Researcher: The target is a gamma-glutamylcyclotransferase family protein from Fodinicurvata, possibly just one domain of it, and the binder is a nanobody.

Target sequence: MTFLYFAYGSNMLTARLQARCPSAQPVGRAEARGWSVDFVKPALDGSSKAGLVQQHQTSMQGVLFRLDKADLPALDRAEAVGKGYDRDDSFEVWSFVEGRVQSVVTYLPLQILDGLQPYDWYHRLCREGARQHGLPSHALEWLENVSITVDPMPDRPARLQALEALRRSGLET

Starting nanobody: QVQLVESGGALVQPGGSLRLSCAASGFTVSDYAMRWYRQAPGKEREWVAGMNSGGDIISYEDSVKGRFTISRDDARNTVYLQMNSLKPEDTAVYYCNVYVRRSYWGQGTQVTVSS

Predicted starting complex, target first:
Amino acid sequence: MTFLYFAYGSNMLTARLQARCPSAQPVGRAEARGWSVDFVKPALDGSSKAGLVQQHQTSMQGVLFRLDKADLPALDRAEAVGKGYDRDDSFEVWSFVEGRVQSVVTYLPLQILDGLQPYDWYHRLCREGARQHGLPSHALEWLENVSITVDPMPDRPARLQALEALRRSGLET
Amino acid sequence: QVQLVESGGALVQPGGSLRLSCAASGFTVSDYAMRWYRQAPGKEREWVAGMNSGGDIISYEDSVKGRFTISRDDARNTVYLQMNSLKPEDTAVYYCNVYVRRSYWGQGTQVTVSS
């Protein structure tokens, strides 16, 4: 049994997601109407991560993946469920491949904090994932203009994992 | 213009209850996620509770789960935080928050739990 997952942050990069959820296969772009994305979800390491925020009269795009249900616990761990993200099992997106609204899994930040920046390696995962799947030019331009900070711990395991995912995607690290 | 006005903060004894209100103007509360935060003296502002625009996804910080309840009155454009079984550790200024292209905050309301 499989399910659809809407990625809008670092998991848009296929190799990143497959490293934790081996069954993951990209389906295509999708649009969340009434939502925007910003780097407003606080992380324990002092940085921010991508978060969907409800935003009247706007939309944003991300990537749909198909996963085997056996990978759902690993996806929850990768999204750090209980650490400021909650899973929504009935999130609605417009699928460009299917040409219809689909009810999918995504992860929502209920905790928002302005004024933090993503680490350089995290932002790069988001940018390269968006590029890999052909997100619209305005989304790529927005990502290029995000203020980032250099991770003060170059040996951070999450950073090393990000560099490996970039390498597996054929990107210089 | 987006405005949030918190009220209902008071001095209460441990084990007591309070209900905080957040009156909103310049937007409709059912169009956005609404959140409560608190800031204790000498500490950073911390998230307490959140509710999505539909009112069907609600989450709480672990230390308040089962004691605090976020709710909403759409007709009054107001968000509430019902606080039960209050502890001295809940002493803080409580803030309401909405994100509409940026964060907007109220002035805060002081809750003091002391014997």

Which site are we discussing?

Modeller: A patch of target strands and loops comprising Asp38, Val40, Val53 to His56, Lys83, Gly84, Asp86 to Asp88, Leu108 to Ile112, and Asp114. Numbering runs sequentially along each chain, without an antibody scheme. All structures and outcomes here are computed rather than measured, and may be mistaken.

Researcher: Would S103T, in CDR3, be predicted to beat the starting design?

Modeller: Probably not; it falls short. Threonine keeps the hydroxyl and adds a methyl, but neither design settles into a reliable pose, so contacts cannot explain the loss.

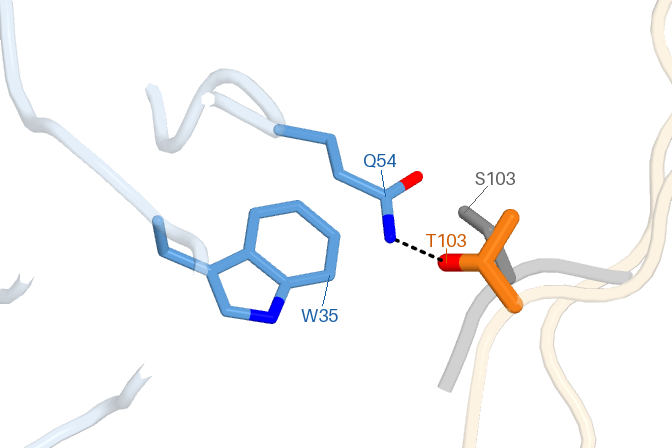
S103T near target Trp35 and Gln54, with the old binder laid onto the new pose, the old side chain gray, the new one orange and target residues blue. Throughout, dashed lines are the polar contacts of just the one model drawn; only those that persist from model to model count as bonds in the text.

Researcher: With S53L, in CDR2, would the modelled hold be firmer?

Modeller: No, less firm. A small polar side chain becomes a larger, greasy one, and the binding position stays uncertain.

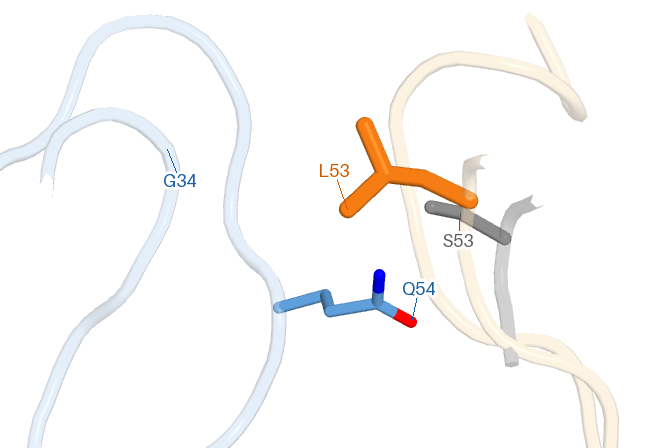
S53L beside target Gly34 and Gln54.

Researcher: Is S53Y/S59N, both in CDR2, a stronger binder, a weaker one or unchanged?

Modeller: Weaker, by prediction. The serines give way to an aromatic ring and an amide, but with no dependable pose I cannot blame either. The starting design remains the incumbent.

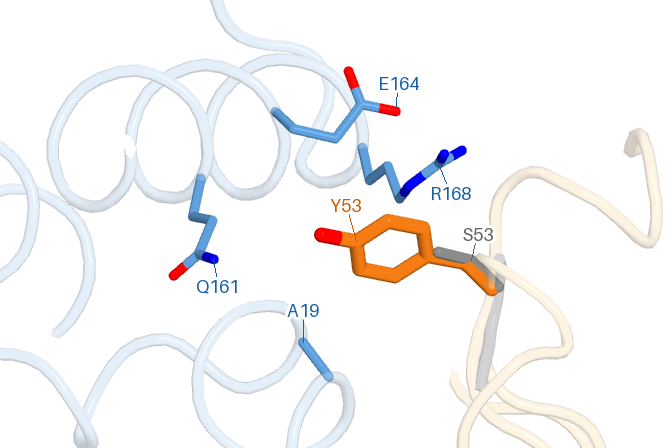
S53Y with target Ala19, Gln161, Glu164 and Arg168, the old binder laid onto the new pose.

Researcher: Which way does I58L, also in CDR2, move predicted binding?

Modeller: Upward, and it becomes the incumbent. A credible pose now appears, although Leu58 makes no lasting contact with the target. Moving the side chain's branch point may help indirectly, through the shape of CDR2.

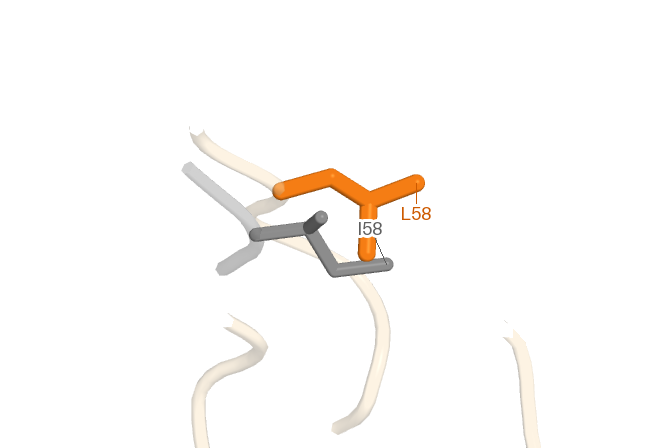
I58L, with no target residue close enough to draw.

Researcher: Would Y32F/S53L be expected to outdo that incumbent?

Modeller: No, it falls far short. In the incumbent, CDR1's Tyr32 rests against target Gln54 and Gln55, while Ser53 grazes Gln54. The mutant removes both hydroxyls beside these polar residues and has no clear pose. Either mutation could be responsible.

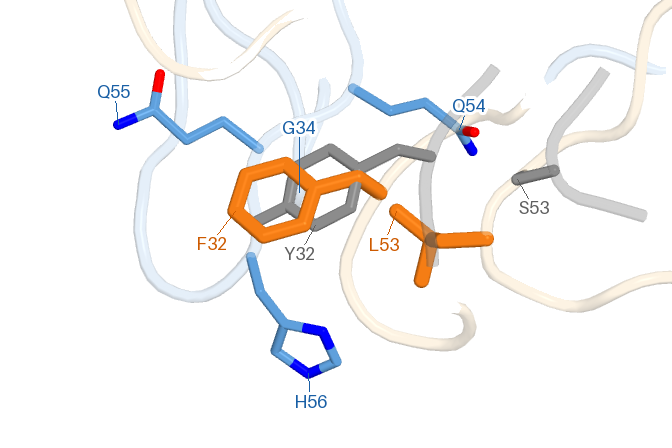
Y32F/S53L among target Gly34, Gln54, Gln55 and His56.

Researcher: Would I57G/R101P grip more tightly?

Modeller: No, the predicted grip is looser. Ile57 in CDR2 brushes target Asp86 and Asp88, a contact glycine loses. Arg101 in CDR3 lies against target Gln55 and hydrogen-bonds to it through the backbone, whereas proline only skims Asp38 and Gln55. Proline's rigid ring and missing backbone NH may cost that bond, though the mutations are not separated.

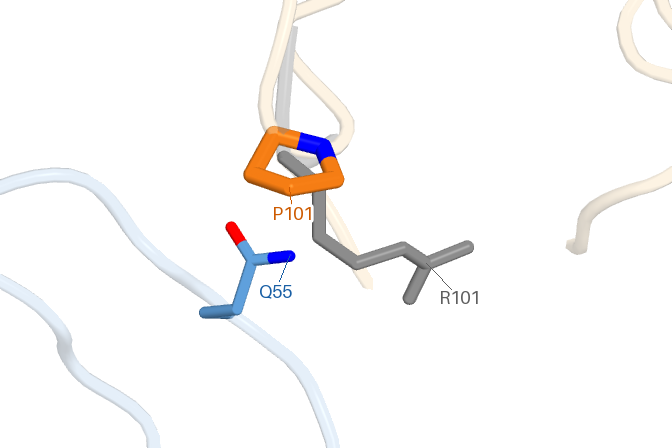
R101P beside target Gln55.

Researcher: How would you class S103T on the I58L background?

Modeller: As a much weaker binder in the prediction. Here Ser103 hydrogen-bonds to target Asp114 through its side chain and backbone. With threonine the pose becomes unreliable, perhaps because the added methyl disturbs that arrangement.

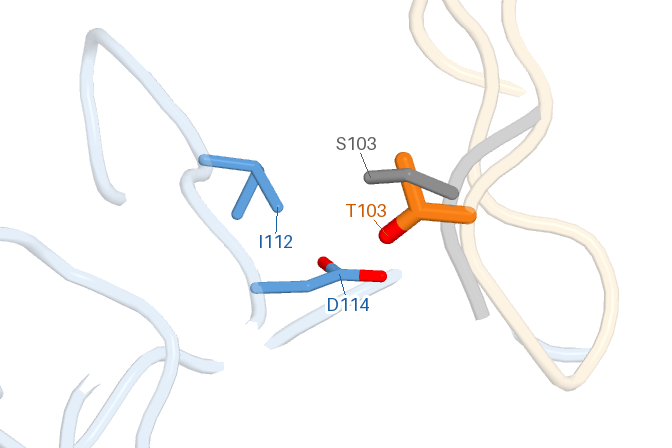
S103T by target Ile112 and Asp114, with the mutant laid onto the earlier design's pose.

Researcher: In which direction does A33Q, in CDR1, take binding?

Modeller: Predicted binding improves, so it joins I58L in the incumbent. Ala33 hardly reaches target Gln54, while the longer, polar glutamine lies against it and hydrogen-bonds to its backbone. That plausibly outweighs the packing lost between the binder's Tyr99 and target Asp38.

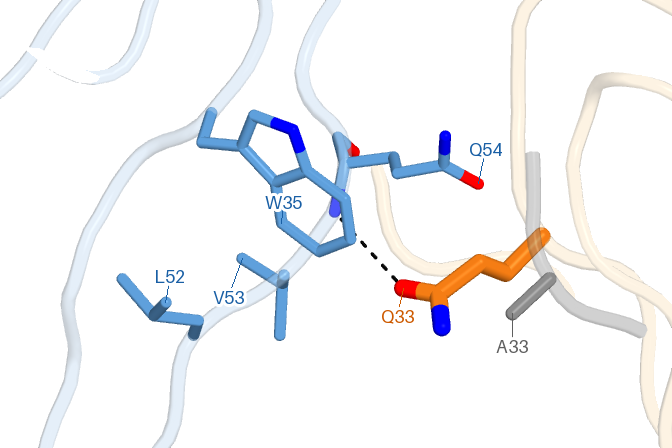
A33Q with target Trp35, Leu52, Val53 and Gln54.

Researcher: If S53V were built, would it surpass the incumbent?

Modeller: Probably not; it is predicted to be far worse. Ser53 now hydrogen-bonds to target Gln54 by its hydroxyl and backbone. Valine is branched and has no hydroxyl, and the mutant lacks a trustworthy pose. A small polar residue seems to suit this spot.

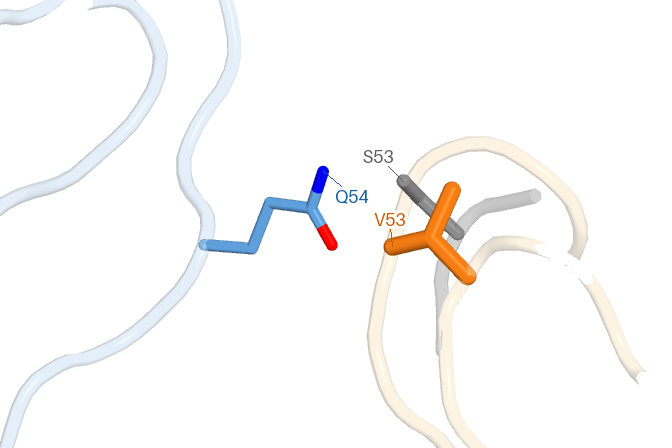
S53V next to target Gln54.

Researcher: Would V100A, in CDR3, hold on more firmly?

Modeller: No, far less firmly in the model. Valine and alanine alike only graze target Gln55, so the contacts don't explain it. The larger side chain may support the loop itself.

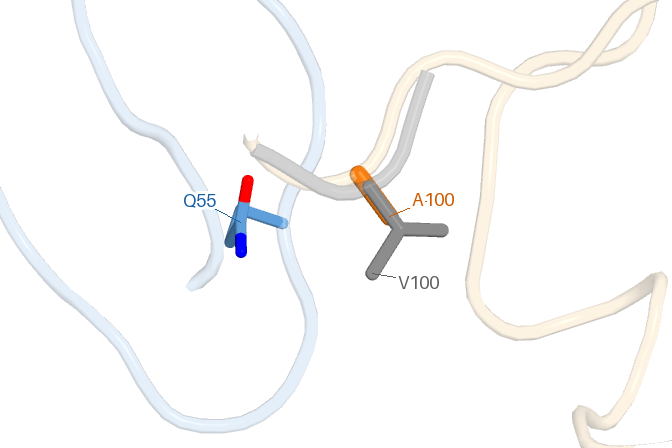
V100A next to target Gln55.

Researcher: Stronger, weaker or unchanged for Q33I/S103T?

Modeller: Predicted to be much weaker, with no settled pose. Isoleucine removes the amide with which Gln33 bonds to the backbone of target Gln54, and threonine alters the binder's contact point for Asp114. This pair cannot tell us what each does alone.

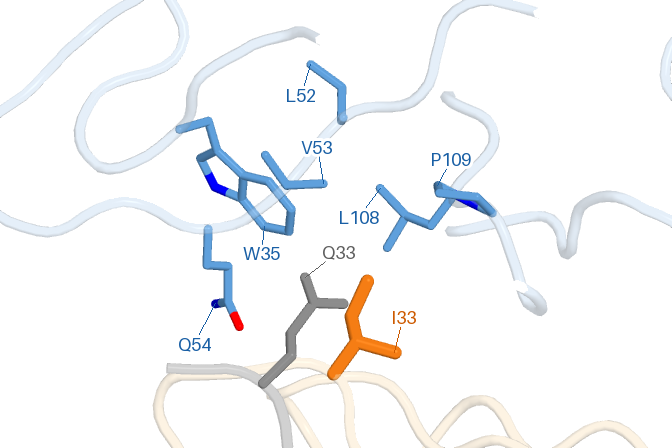
Q33I with target Trp35, Leu52, Val53, Gln54, Leu108 and Pro109.

Researcher: And which way does S103T alone move the present incumbent?

Modeller: Neither way; computed binding is about level, so serine stays. Thr103 leans on target Asp114 without serine's hydrogen bonds, while the binder's Tyr99 shifts its packing from Val40 to Asp38. The cost of this mutation appears to depend on the background.

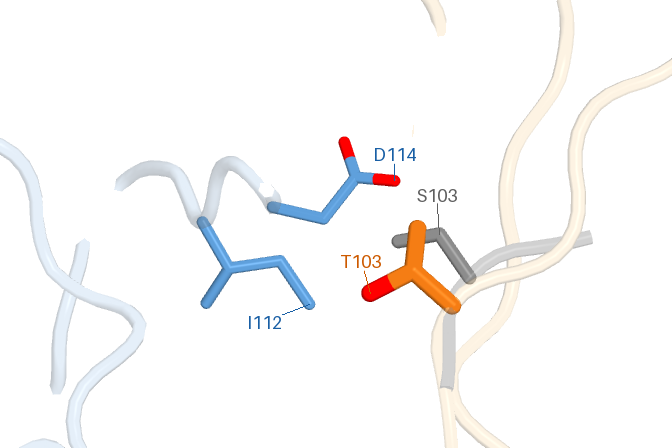
S103T near target Ile112 and Asp114.

Researcher: Would V100Q be expected to overtake the incumbent?

Modeller: Probably not; they come out even, and valine stays. Glutamine also just brushes target Gln55. Elsewhere, the binder's Tyr32 gains packing with Gln54 and Tyr99 with Asp38, while its Asp31 loses His56. Given the alanine result, position 100 may need some bulk more than a particular chemistry.

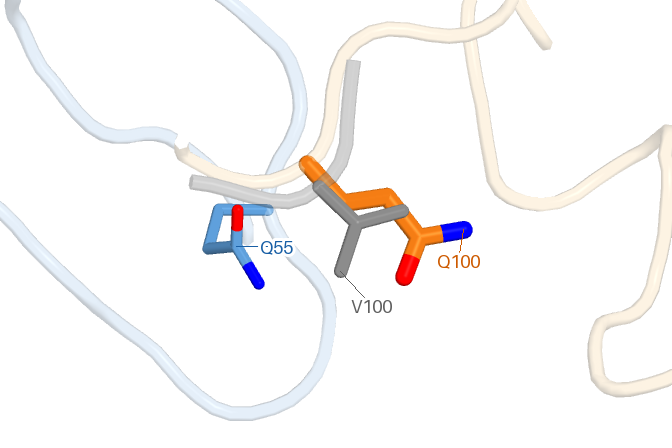
V100Q beside target Gln55.

Researcher: Would G54A, in the binder's CDR2, tighten the hold?

Modeller: No, the modelled hold is much as before, and glycine stays. Neither residue keeps in touch with the target, and the loop apparently tolerates a methyl.

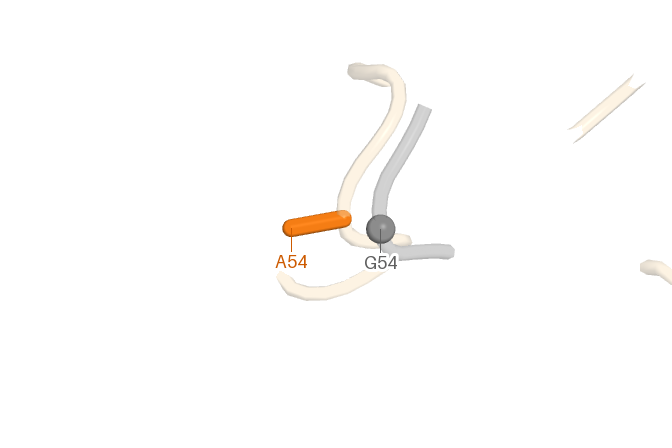
G54A, with no target residue near enough to show.

Researcher: Where would you sort Y32L?

Modeller: Among the predicted weaker binders. Tyr32 lies against target Gln55 and His56, whereas leucine makes only glancing contact with Gln54 and Gln55. A broad, flat ring probably covers this surface better.

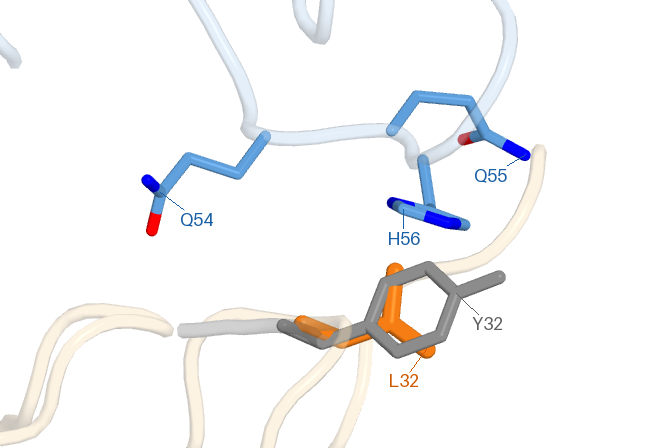
Y32L with target Gln54, Gln55 and His56.

Researcher: What direction does binding take with Y32Q?

Modeller: Downward, as modelled. Glutamine gives up the packing against target Gln55 and His56 and scarcely meets Gln54. Since polar and greasy replacements both lose, the ring's shape seems to matter.

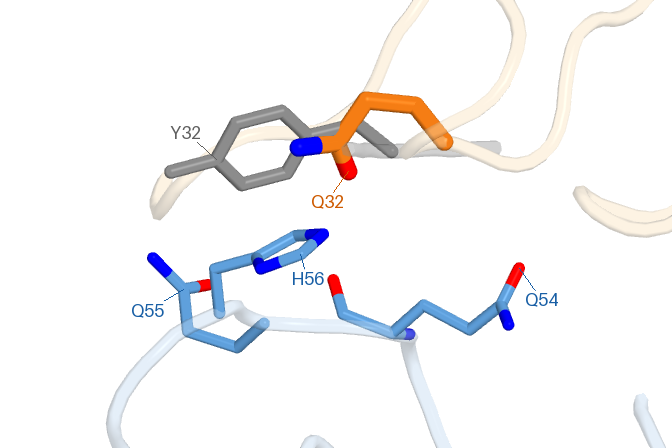
Y32Q with target Gln54, Gln55 and His56.

Researcher: Would S53A/Y99T come out ahead of the incumbent?

Modeller: No, it is predicted to trail far behind, without a reliable pose. Alanine lacks the hydroxyl that bonds to target Gln54. In CDR3, Tyr99 hydrogen-bonds to target Asp38 and nestles against Val40, Val53 and Ile112, a span threonine is probably too short to cover. Either loss could matter.

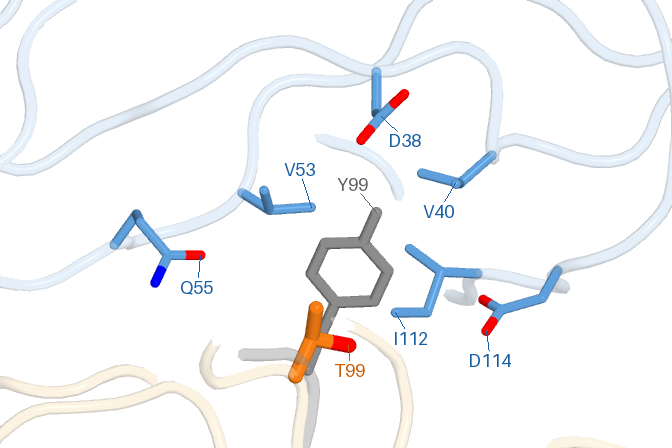
Y99T with target Asp38, Val40, Val53, Gln55, Ile112 and Asp114, the mutant laid onto the earlier design's pose.

Researcher: Would Q33I/R101G hold the target more firmly?

Modeller: Yes, far more firmly by prediction, and both mutations are kept. Gln33 bonded to the backbone of target Gln54; Ile33 bonds to that residue through its own backbone and adds hydrophobic packing against Leu110. Gly101 retains arginine's backbone bond to Gln55.

Elsewhere, the binder's Arg35 gains packing with Leu110, and Trp47 with Gly84. Its Tyr32 moves from Gln55 and His56 to Gln54, and Asp31 loses His56. Glycine's flexibility may let the binder settle toward Leu110, but neither mutation is isolated, and Q33I fared badly alongside S103T.

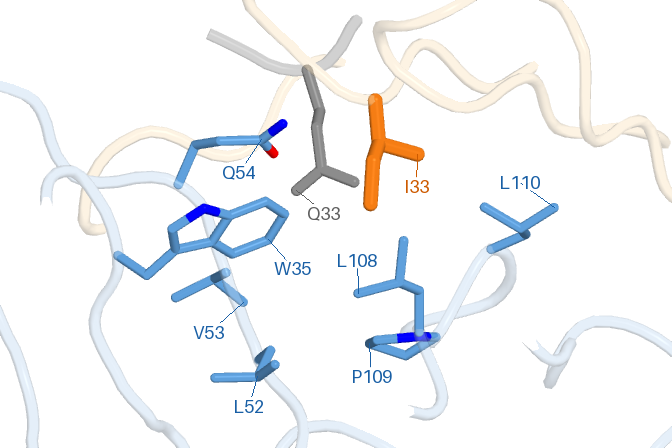
Q33I with target Trp35, Leu52, Val53, Gln54, Leu108, Pro109 and Leu110.

Researcher: Which design is best overall?

Modeller: That one, which differs from the start by A33I/I58L/R101G. Its modelled interface is well defined, and its predicted binding is far better than the starting design's.

Final sequence: QVQLVESGGALVQPGGSLRLSCAASGFTVSDYIMRWYRQAPGKEREWVAGMNSGGDILSYEDSVKGRFTISRDDARNTVYLQMNSLKPEDTAVYYCNVYVGRSYWGQGTQVTVSS

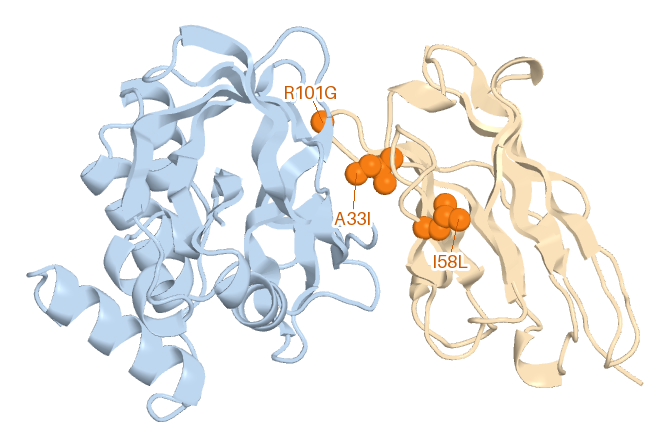
The final complex, with the target pale blue, the binder pale orange and the side chains that differ from the start as orange spheres.

Researcher: So what does this target want from a binder?

Modeller: The predictions favor hydrophobic packing surrounded by hydrogen bonds. Target Leu110 is covered by the binder's Ile33, Arg35, Trp47 and Ser59. Tyr99 sets its ring against target Val40, Val53 and Ile112, with a hydrogen bond to Asp38. The binder's backbone at 31, 33 and 101 engages target Gln54 and Gln55, with an aromatic Tyr32 alongside, and a small Ser103 bonds to Asp114.

In the same model, the binder's Arg35, Tyr37 and Trp47 bond to the target backbone between Pro109 and Ile112, and its Asp62 forms a salt bridge with Lys83, though none of these four was varied. Ser59 bonds to target Gly84 and Asp86, and Ile57 rests on Asp86 and Asp88.

The predictions also favor isoleucine at 33 together with glycine at 101, leucine at 58, and serine at 53, even though the last two are not among the final contacts. They argue against bulky or greasy residues at 53, leucine or glutamine at 32, and alanine at 100. Threonine at 103 is at best neutral, while proline at 101 and threonine at 99 are suspect, though seen only alongside other mutations.